The target is bacteriophage lambda head decoration protein D.

Target sequence: MSQVNLDGTPKEISTDNDSIVIKEVLIDIPGGKSLDVSGYTPTDVIKAGHIIIEETATGELKPLNVTDDEYVSLPSLHTYKGVLIATVLKSKPLASVMLSGDVNEAASPYPVPSGAKTALTHILFTQD

Starting antibody Fv, numbered sequentially along each chain: VH: EVQLVESGGGLVQPGGSLRLSCAASEFKLSKYDMSWVRQAPGKGLEWVSVIDYDGKTYYADSVKGRFTISRDNSKNTLYLQMNSLRAEDTGVYYCARALSNYFDYWGQGTLVTVSS VL: DIQMTQSPSSLSASVGDRVTITCQASQDIGNNLNWYQQKPGKAPKLLIFDASNLQTGVPSRFSASGSGTDFTFTISSLQPEDIATYYCHQLGVYPSTFGQGTRLEIK

This is the structural model for those sequences.
């Protein structure tokens, strides 16, 4: 008999906040789009509400990087694209990205930069 | 206020080396793409190099293989190591902070003179 | 590489005149075009970013327009403190490139 559960402690991938931060999706990039996470180091989990950027020349989607619990500035040669709809693991970074909809900013994983709010004109960032 | 202060300029012979520094205050260098831009006496602006927030580097062809951009995030300082200097490298060297696709803050510059 | 061509290379105008400077990119750069002012002995200062957006604190007499390859920078009523060299700039492709500059003098 093999012991298959080290468990008692299931790995918790918290998605509880996804439906709190993502209030309504009106337009999205269809699911299954792979994020380029190769430069993303803060955590192994990228939470719903994370700001997504696009590399202009390639169309590659990336999570906006984070240092000291704050987003980095918008890098050169990139644009703000949208908001991550559902929490993903870096090991399986298949994502859906909101282009238009309603986000609870207070529940966002990091403070939303003012530049992102200005650029993402079809996403409403609300409190509570 | 955001400040960028260059230092390390001076007189150097052709073939020599020089290391420029740019001390940043009121922001973290690790959160921005950072560039060096130079200006020969009486001439226009010439972009030299960038280090992006991920640490990737890019160079103008005129300096590739001779210059190395780097940074020390613990000292909040940007560097430009200049080797095999030539007379045409003479000029004022500015460090510049990139935000998106533009330079929003510039240092006051440091003069590099390459002359026998 | 993207070449940036400014016209004119130098310009002399009177206080109160409307001044126009043009910049042409060798390839379509969308809106990725910026304008900097450099006064003698000083570092460049950002005036306009993304073709037409005025940087905070820049007087409203400065404006710019254009997209693609052809861009225009305008001072609606020239002031004495506007004596400077003006540069257009793209940072949408590496290597980043500047125009040759336009030196503006007061008559």

Every structure and binding outcome here is a computational prediction, not a measurement.

## Trial 1: heavy K28F and K31H

Heavy K28 forms a salt bridge with target D68. Heavy K31 forms one with target E70 and also contacts T67, V72 and S73. With both substitutions, the binder is predicted to bind less readily, so the starting design remains the reference.

Heavy F28 only grazes target D68, and heavy H31 keeps target T67 and S73 but loses E70 and V72. Removing positive charge beside this acidic loop is the likely cost.

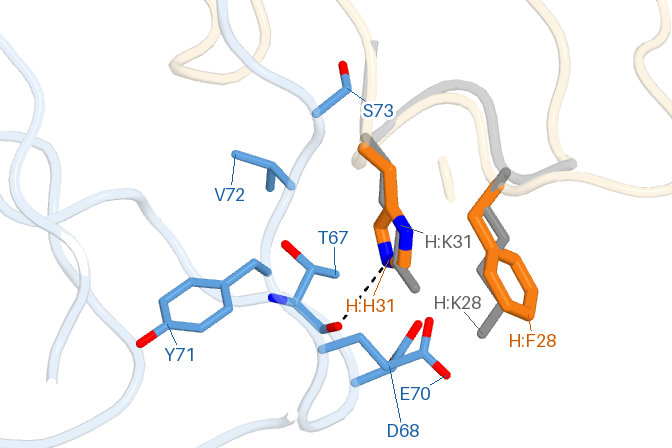
Heavy K31H and K28F near target T67, D68, E70 and S73, with old side chains in gray, new ones in orange and target residues in blue. The close-ups each come from a single predicted structure, whose polar contacts are dashed; the text follows the consensus of the predictions, so the two can differ.

## Trial 2: heavy S100G and light V93S

Heavy S100 rests against target L74 and hydrogen-bonds through its backbone to L74 and S76. Light V93 brushes target L77. Predicted target engagement improves, and this variant becomes the reference.

Heavy G100 keeps the backbone bonds without the packing, and light S93 stays peripheral. Glycine may let the loop adopt its bound shape more easily, but no new contact explains the gain.

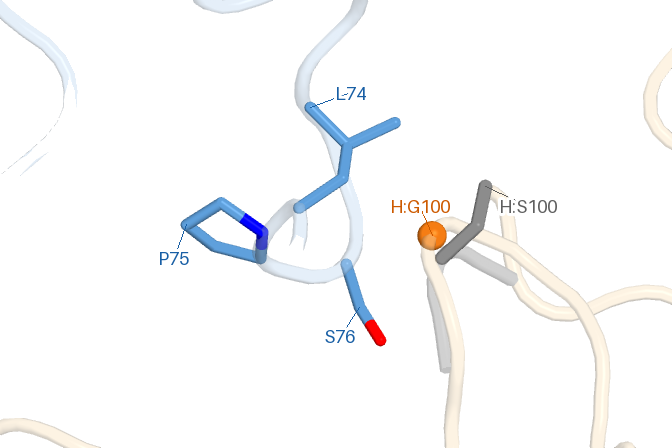
Heavy S100G beside target L74, P75 and S76.

## Trial 3: heavy K31R and L99T

In this reference, heavy K31 contacts target T67, V72 and S73, while heavy L99 skims target S73 and L74. When these substitutions are introduced, modelled binding improves, and both carry forward.

Heavy R31 adds a hydrogen bond to the target T67 side chain, plus packing and a salt bridge with E70. Heavy T99 remains marginal. Arginine's broad guanidinium group can reach several partners, which plausibly helps, though its effect is not isolated.

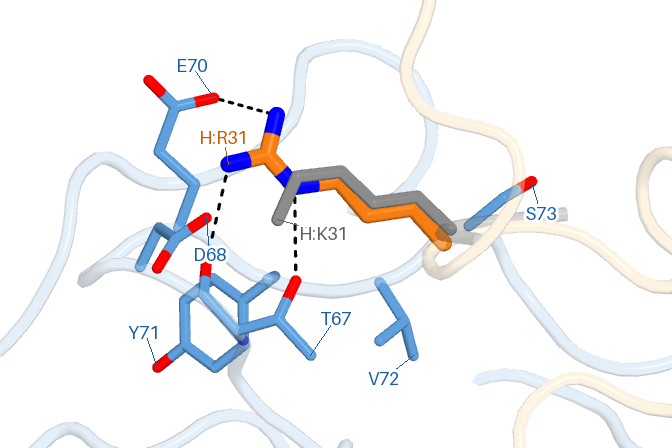
Heavy K31R beside target T67, E70, V72 and S73.

## Trial 4: heavy Y32L and G100F

Heavy Y32 lies against target S73, and the heavy G100 backbone bonds to target L74 and S76. With these substitutions, the predicted hold on the target loosens sharply. The reference stands.

The variant cannot be placed reliably on the target, so its contacts are unknown. Phenylalanine may crowd the close backbone pairing, and leucine may be a poor substitute for the flat tyrosine ring.

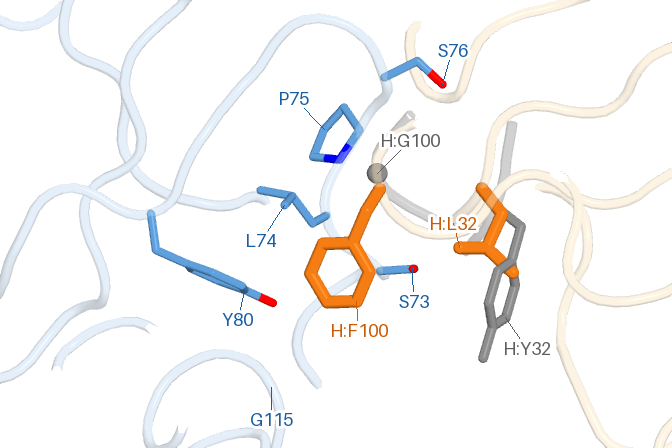
Heavy G100F and Y32L, laid onto the earlier design's pose, near target S73, L74, P75 and S76.

## Trial 5: heavy S30R and R31K

Heavy S30 hardly reaches target T67, whereas heavy R31 engages target T67, E70, V72 and S73. The variant's predicted affinity roughly equals that of the reference, which is retained.

Heavy R30 packs against target T67 and forms a salt bridge with D68. Heavy K31 keeps the bridge to target E70 but loses hydrogen bonding to T67. Gain and loss may cancel.

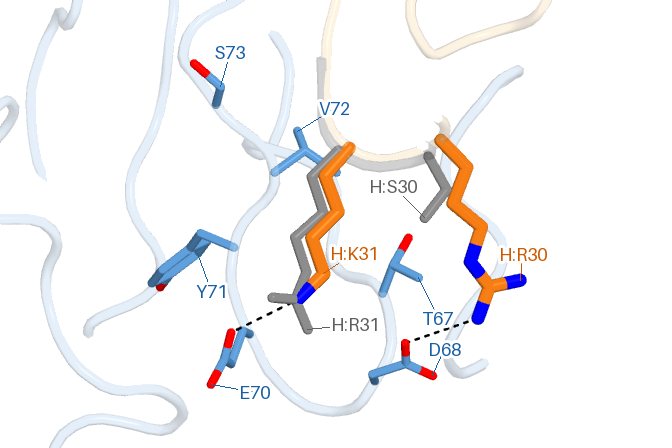
Heavy S30R and R31K near target T67, D68 and E70.

## Trial 6: heavy Y32G and light S93D

Heavy Y32 packs against target S73, and light S93 sits at the edge of target L77. Computed binding deteriorates greatly after these substitutions, and neither is kept.

Heavy G32 scarcely meets target S73, light D93 stays peripheral, and heavy R31 gains a salt bridge with target D68. Losing the ring probably removes packing and loosens the binder loop, although the added aspartate could also matter.

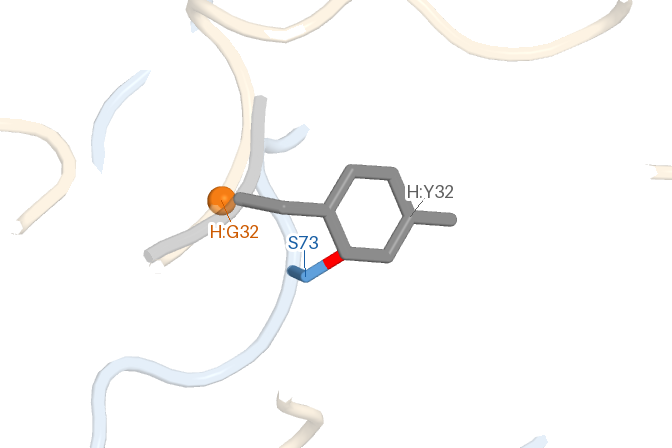
Heavy Y32G beside target S73.

## Trial 7: heavy R31K and A98V

Heavy R31 bonds to target T67, E70 and S73, while heavy A98 lightly touches target S73 and S76. The substituted binder is expected to bind far less readily, leaving the reference unchanged.

Heavy K31 loses hydrogen bonding to target T67, and heavy V98 remains marginal. Target S76 loses its bond from heavy G100 and gains one from light Y94. Since R31K is tolerated alongside S30R, either that arginine compensates for it or the β-branched valine disturbs the loop here. The contacts do not settle which.

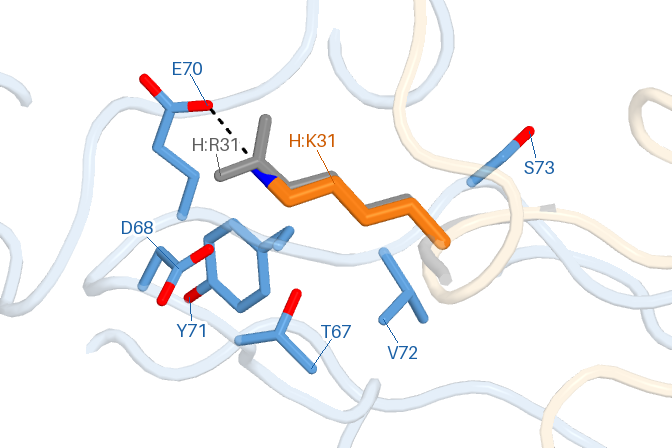
Heavy R31K beside target T67, E70, V72 and S73.

## Trial 8: heavy R31H and N101Y

Heavy R31 pairs with target E70 and contacts T67, V72 and S73. Heavy N101 hydrogen-bonds to the target L77 backbone. Predicted engagement falls far below that of the reference, and the pair is dropped.

Heavy H31 loses the salt bridge and the bond to the target T67 side chain. Heavy Y101 gives up the backbone bond, instead bonding to target T56 and lying against L77, H78 and T79. The wider contact apparently cannot replace those specific polar interactions.

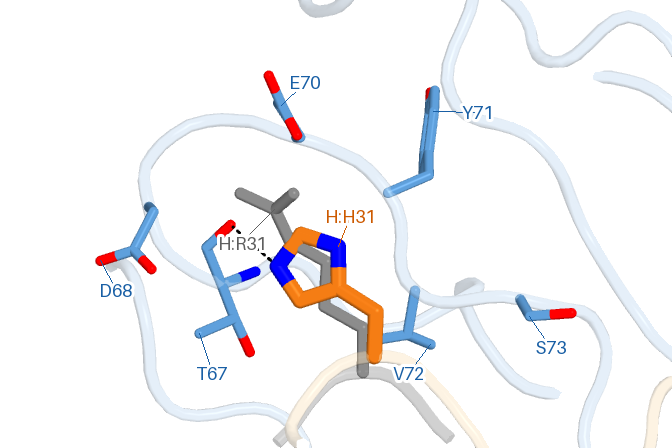
Heavy R31H beside target T67, E70, V72 and S73.

## Trial 9: heavy R31K and D33L

Heavy R31 engages target T67, E70, V72 and S73, and heavy D33 hydrogen-bonds to the backbone and side chain of target S76. When both are replaced, predicted binding is severely weakened. The reference stays.

No dependable bound arrangement emerges. Leucine's side chain cannot accept hydrogen bonds, so losing the anchor on target S76 is a likely cause, possibly compounded by R31K.

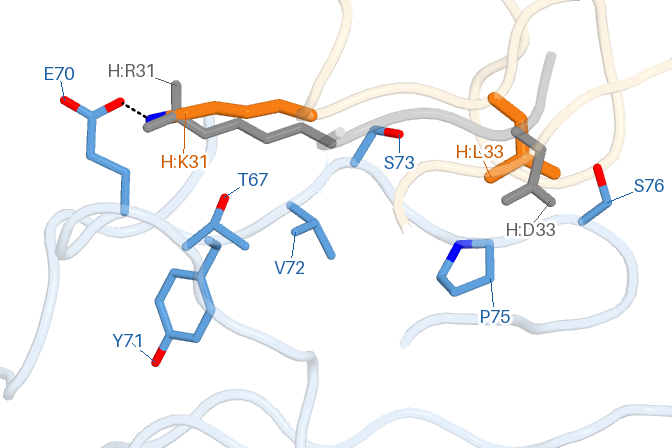
Heavy R31K and D33L near target T67, E70, P75 and S76.

## Trial 10: heavy D52T and A98L

Heavy D52 has no persistent target contact, and heavy A98 only brushes target S73 and S76. With these substitutions, the modelled hold tightens, and the variant becomes the reference.

Neither new residue makes substantial target contact. Light L91 shifts from target S76 to L77, and light Y94 bonds to target S76 as heavy G100 releases it. That same exchange accompanies A98V, so it cannot by itself explain the gain. Leucine may support the loop better, or removing a negative charge may suit this acidic site.

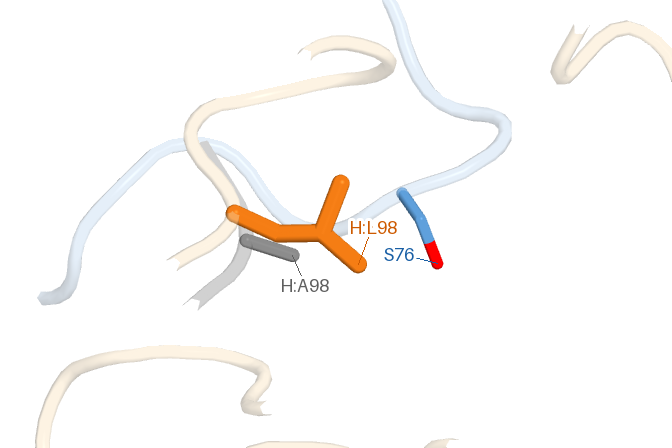
Heavy A98L beside target S76.

## Trial 11: heavy R31S and D33S

Heavy R31 contacts target T67, E70, V72 and S73, while heavy D33 bonds to target S76. The resulting predicted affinity trails the reference by a wide margin, and neither substitution carries forward.

Heavy S31 no longer reaches target E70, heavy S33 has no lasting contact, and light L91 loses its packing against target L77. Serine is probably too short, and lacks the charge, to fill either role.

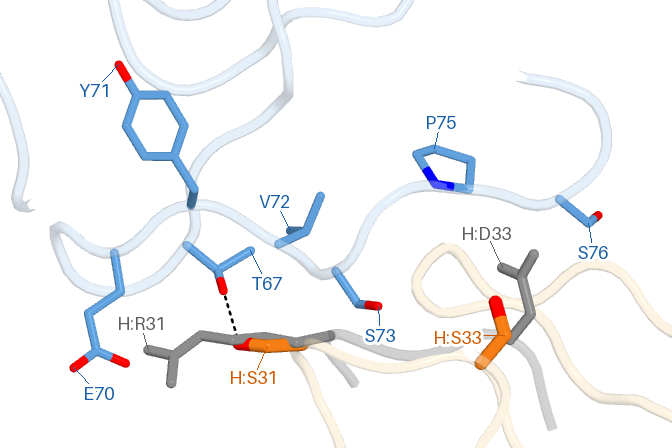
Heavy R31S and D33S near target T67, E70, P75 and S76.

## Trial 12: heavy Y53V and light L91T

Heavy Y53 covers target N65, V72 and P75, and light L91 leans on target L77. Modelled binding deteriorates markedly after the substitutions, so the reference is kept.

Heavy V53 loses target N65, and light T91 only skims target L77. Target S76 bonds to heavy G100 again in place of light Y94. The smaller side chains likely bury less of this partly nonpolar surface.

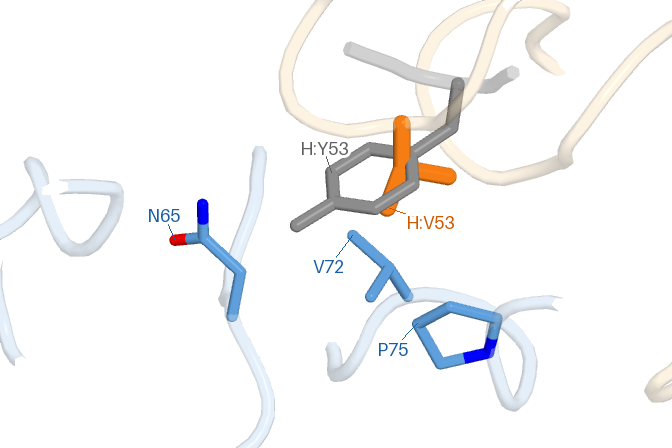
Heavy Y53V beside target N65, V72 and P75.

## Trial 13: heavy Y53F and light Y94V

Heavy Y53 lies across target N65, V72 and P75. Light Y94 bonds to target S76 and packs against S76 and L77. The variant is predicted to bind much less readily and is set aside.

Heavy F53 preserves the ring's contacts. Light V94 loses target S76 and hardly meets L77, from which light L91 also withdraws. Heavy T99 gains a bond to target S73. The losses point toward Y94V, though Y53F is not tested alone.

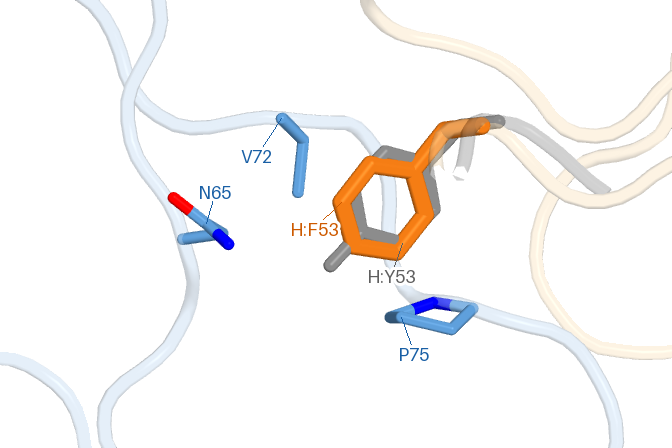
Heavy Y53F beside target N65, V72 and P75.

## Trial 14: heavy Y32G and light G92E

Heavy Y32 rests on target S73, and light G92 grazes target L77. Computed engagement is greatly reduced, and the reference stands.

Heavy G32 loses the packing, and light E92 only brushes target T56 and L77. Heavy R31 gains a salt bridge with target D68, and heavy L98 packs against target S76. This echoes trial 6 and suggests the ring matters, although both trials also add an acidic light-chain residue.

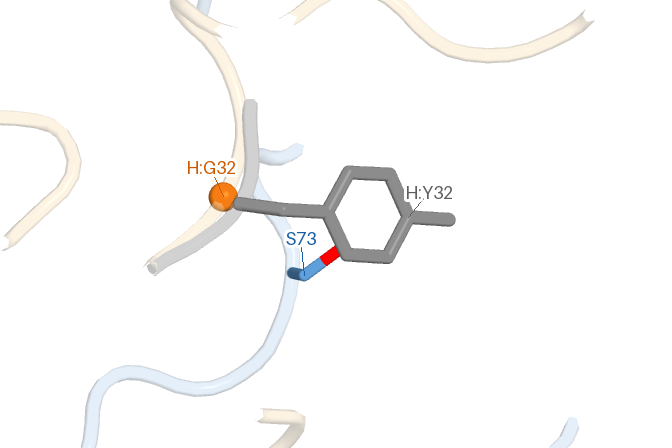
Heavy Y32G next to target S73.

## Trial 15: heavy D33S and light Y94R

Heavy D33 and light Y94 both hydrogen-bond to target S76, and the tyrosine also packs against S76 and L77. When these substitutions enter the reference, predicted binding is weakened, and they are not kept.

Heavy S33 makes no stable contact, and light R94 retains only target L77. Heavy G100 regains its bond to target S76, while heavy R31 loses its bond to the target T67 side chain. The poorer side-chain grip on target S76 probably explains the decline.

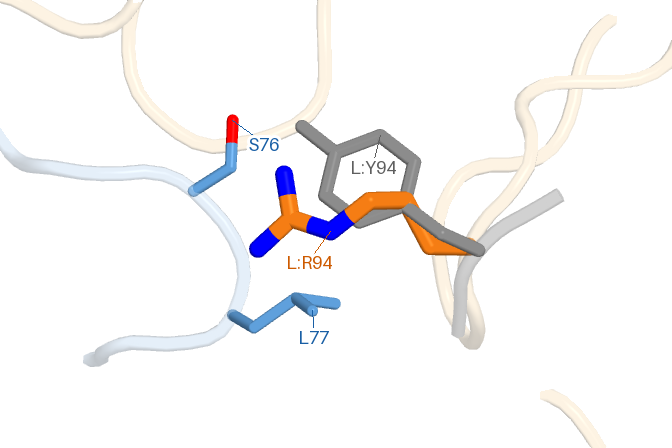
Light Y94R beside target S76 and L77.

## Final design

The best design comes from trial 10 and carries heavy K31R, D52T, A98L, L99T and S100G with light V93S. It is predicted to bind far better than the start, with a confidently modelled interface.

Final sequence: VH: EVQLVESGGGLVQPGGSLRLSCAASEFKLSRYDMSWVRQAPGKGLEWVSVITYDGKTYYADSVKGRFTISRDNSKNTLYLQMNSLRAEDTGVYYCARLTGNYFDYWGQGTLVTVSS VL: DIQMTQSPSSLSASVGDRVTITCQASQDIGNNLNWYQQKPGKAPKLLIFDASNLQTGVPSRFSASGSGTDFTFTISSLQPEDIATYYCHQLGSYPSTFGQGTRLEIK

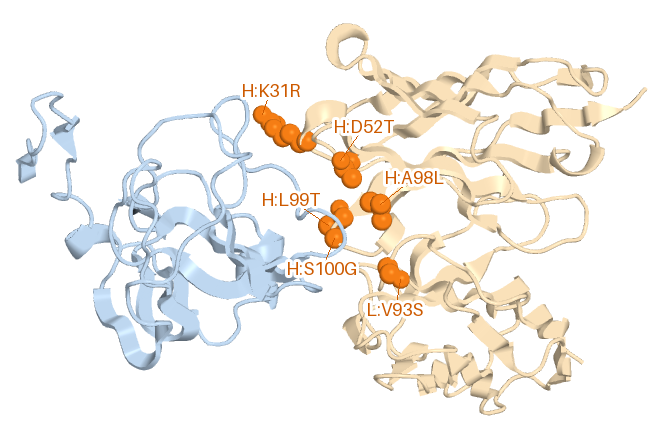
The final complex, with the target in pale blue, the binder in pale orange and side chains that differ from the start as orange spheres.

## What the predictions favor

The site is a loop stretch from target N65 to L77. At its acidic end, the predictions favor long, positive side chains: heavy K28 for target D68 and heavy R31 for target E70 and T67. In the middle they favor aromatic rings, with heavy Y32 on target S73 and heavy Y53 over target N65, V72 and P75.

Target S76 suits hydrogen-bonding partners, namely heavy D33 and light Y94, while target L77 suits packing from light L91 and Y94. A small heavy G100 and a polar heavy N101 bond to the target backbone at L74 and L77. Behind the interface, heavy T52 and L98 are favored as a pair.

Because substitutions come in pairs, individual roles remain inferences. The predictions disfavor removing the positive charges, shrinking the aromatics or light L91, replacing heavy D33, and placing bulky rings at heavy 100 or 101. Valine at heavy 98 and acidic residues at light 92 or 93 also warrant caution.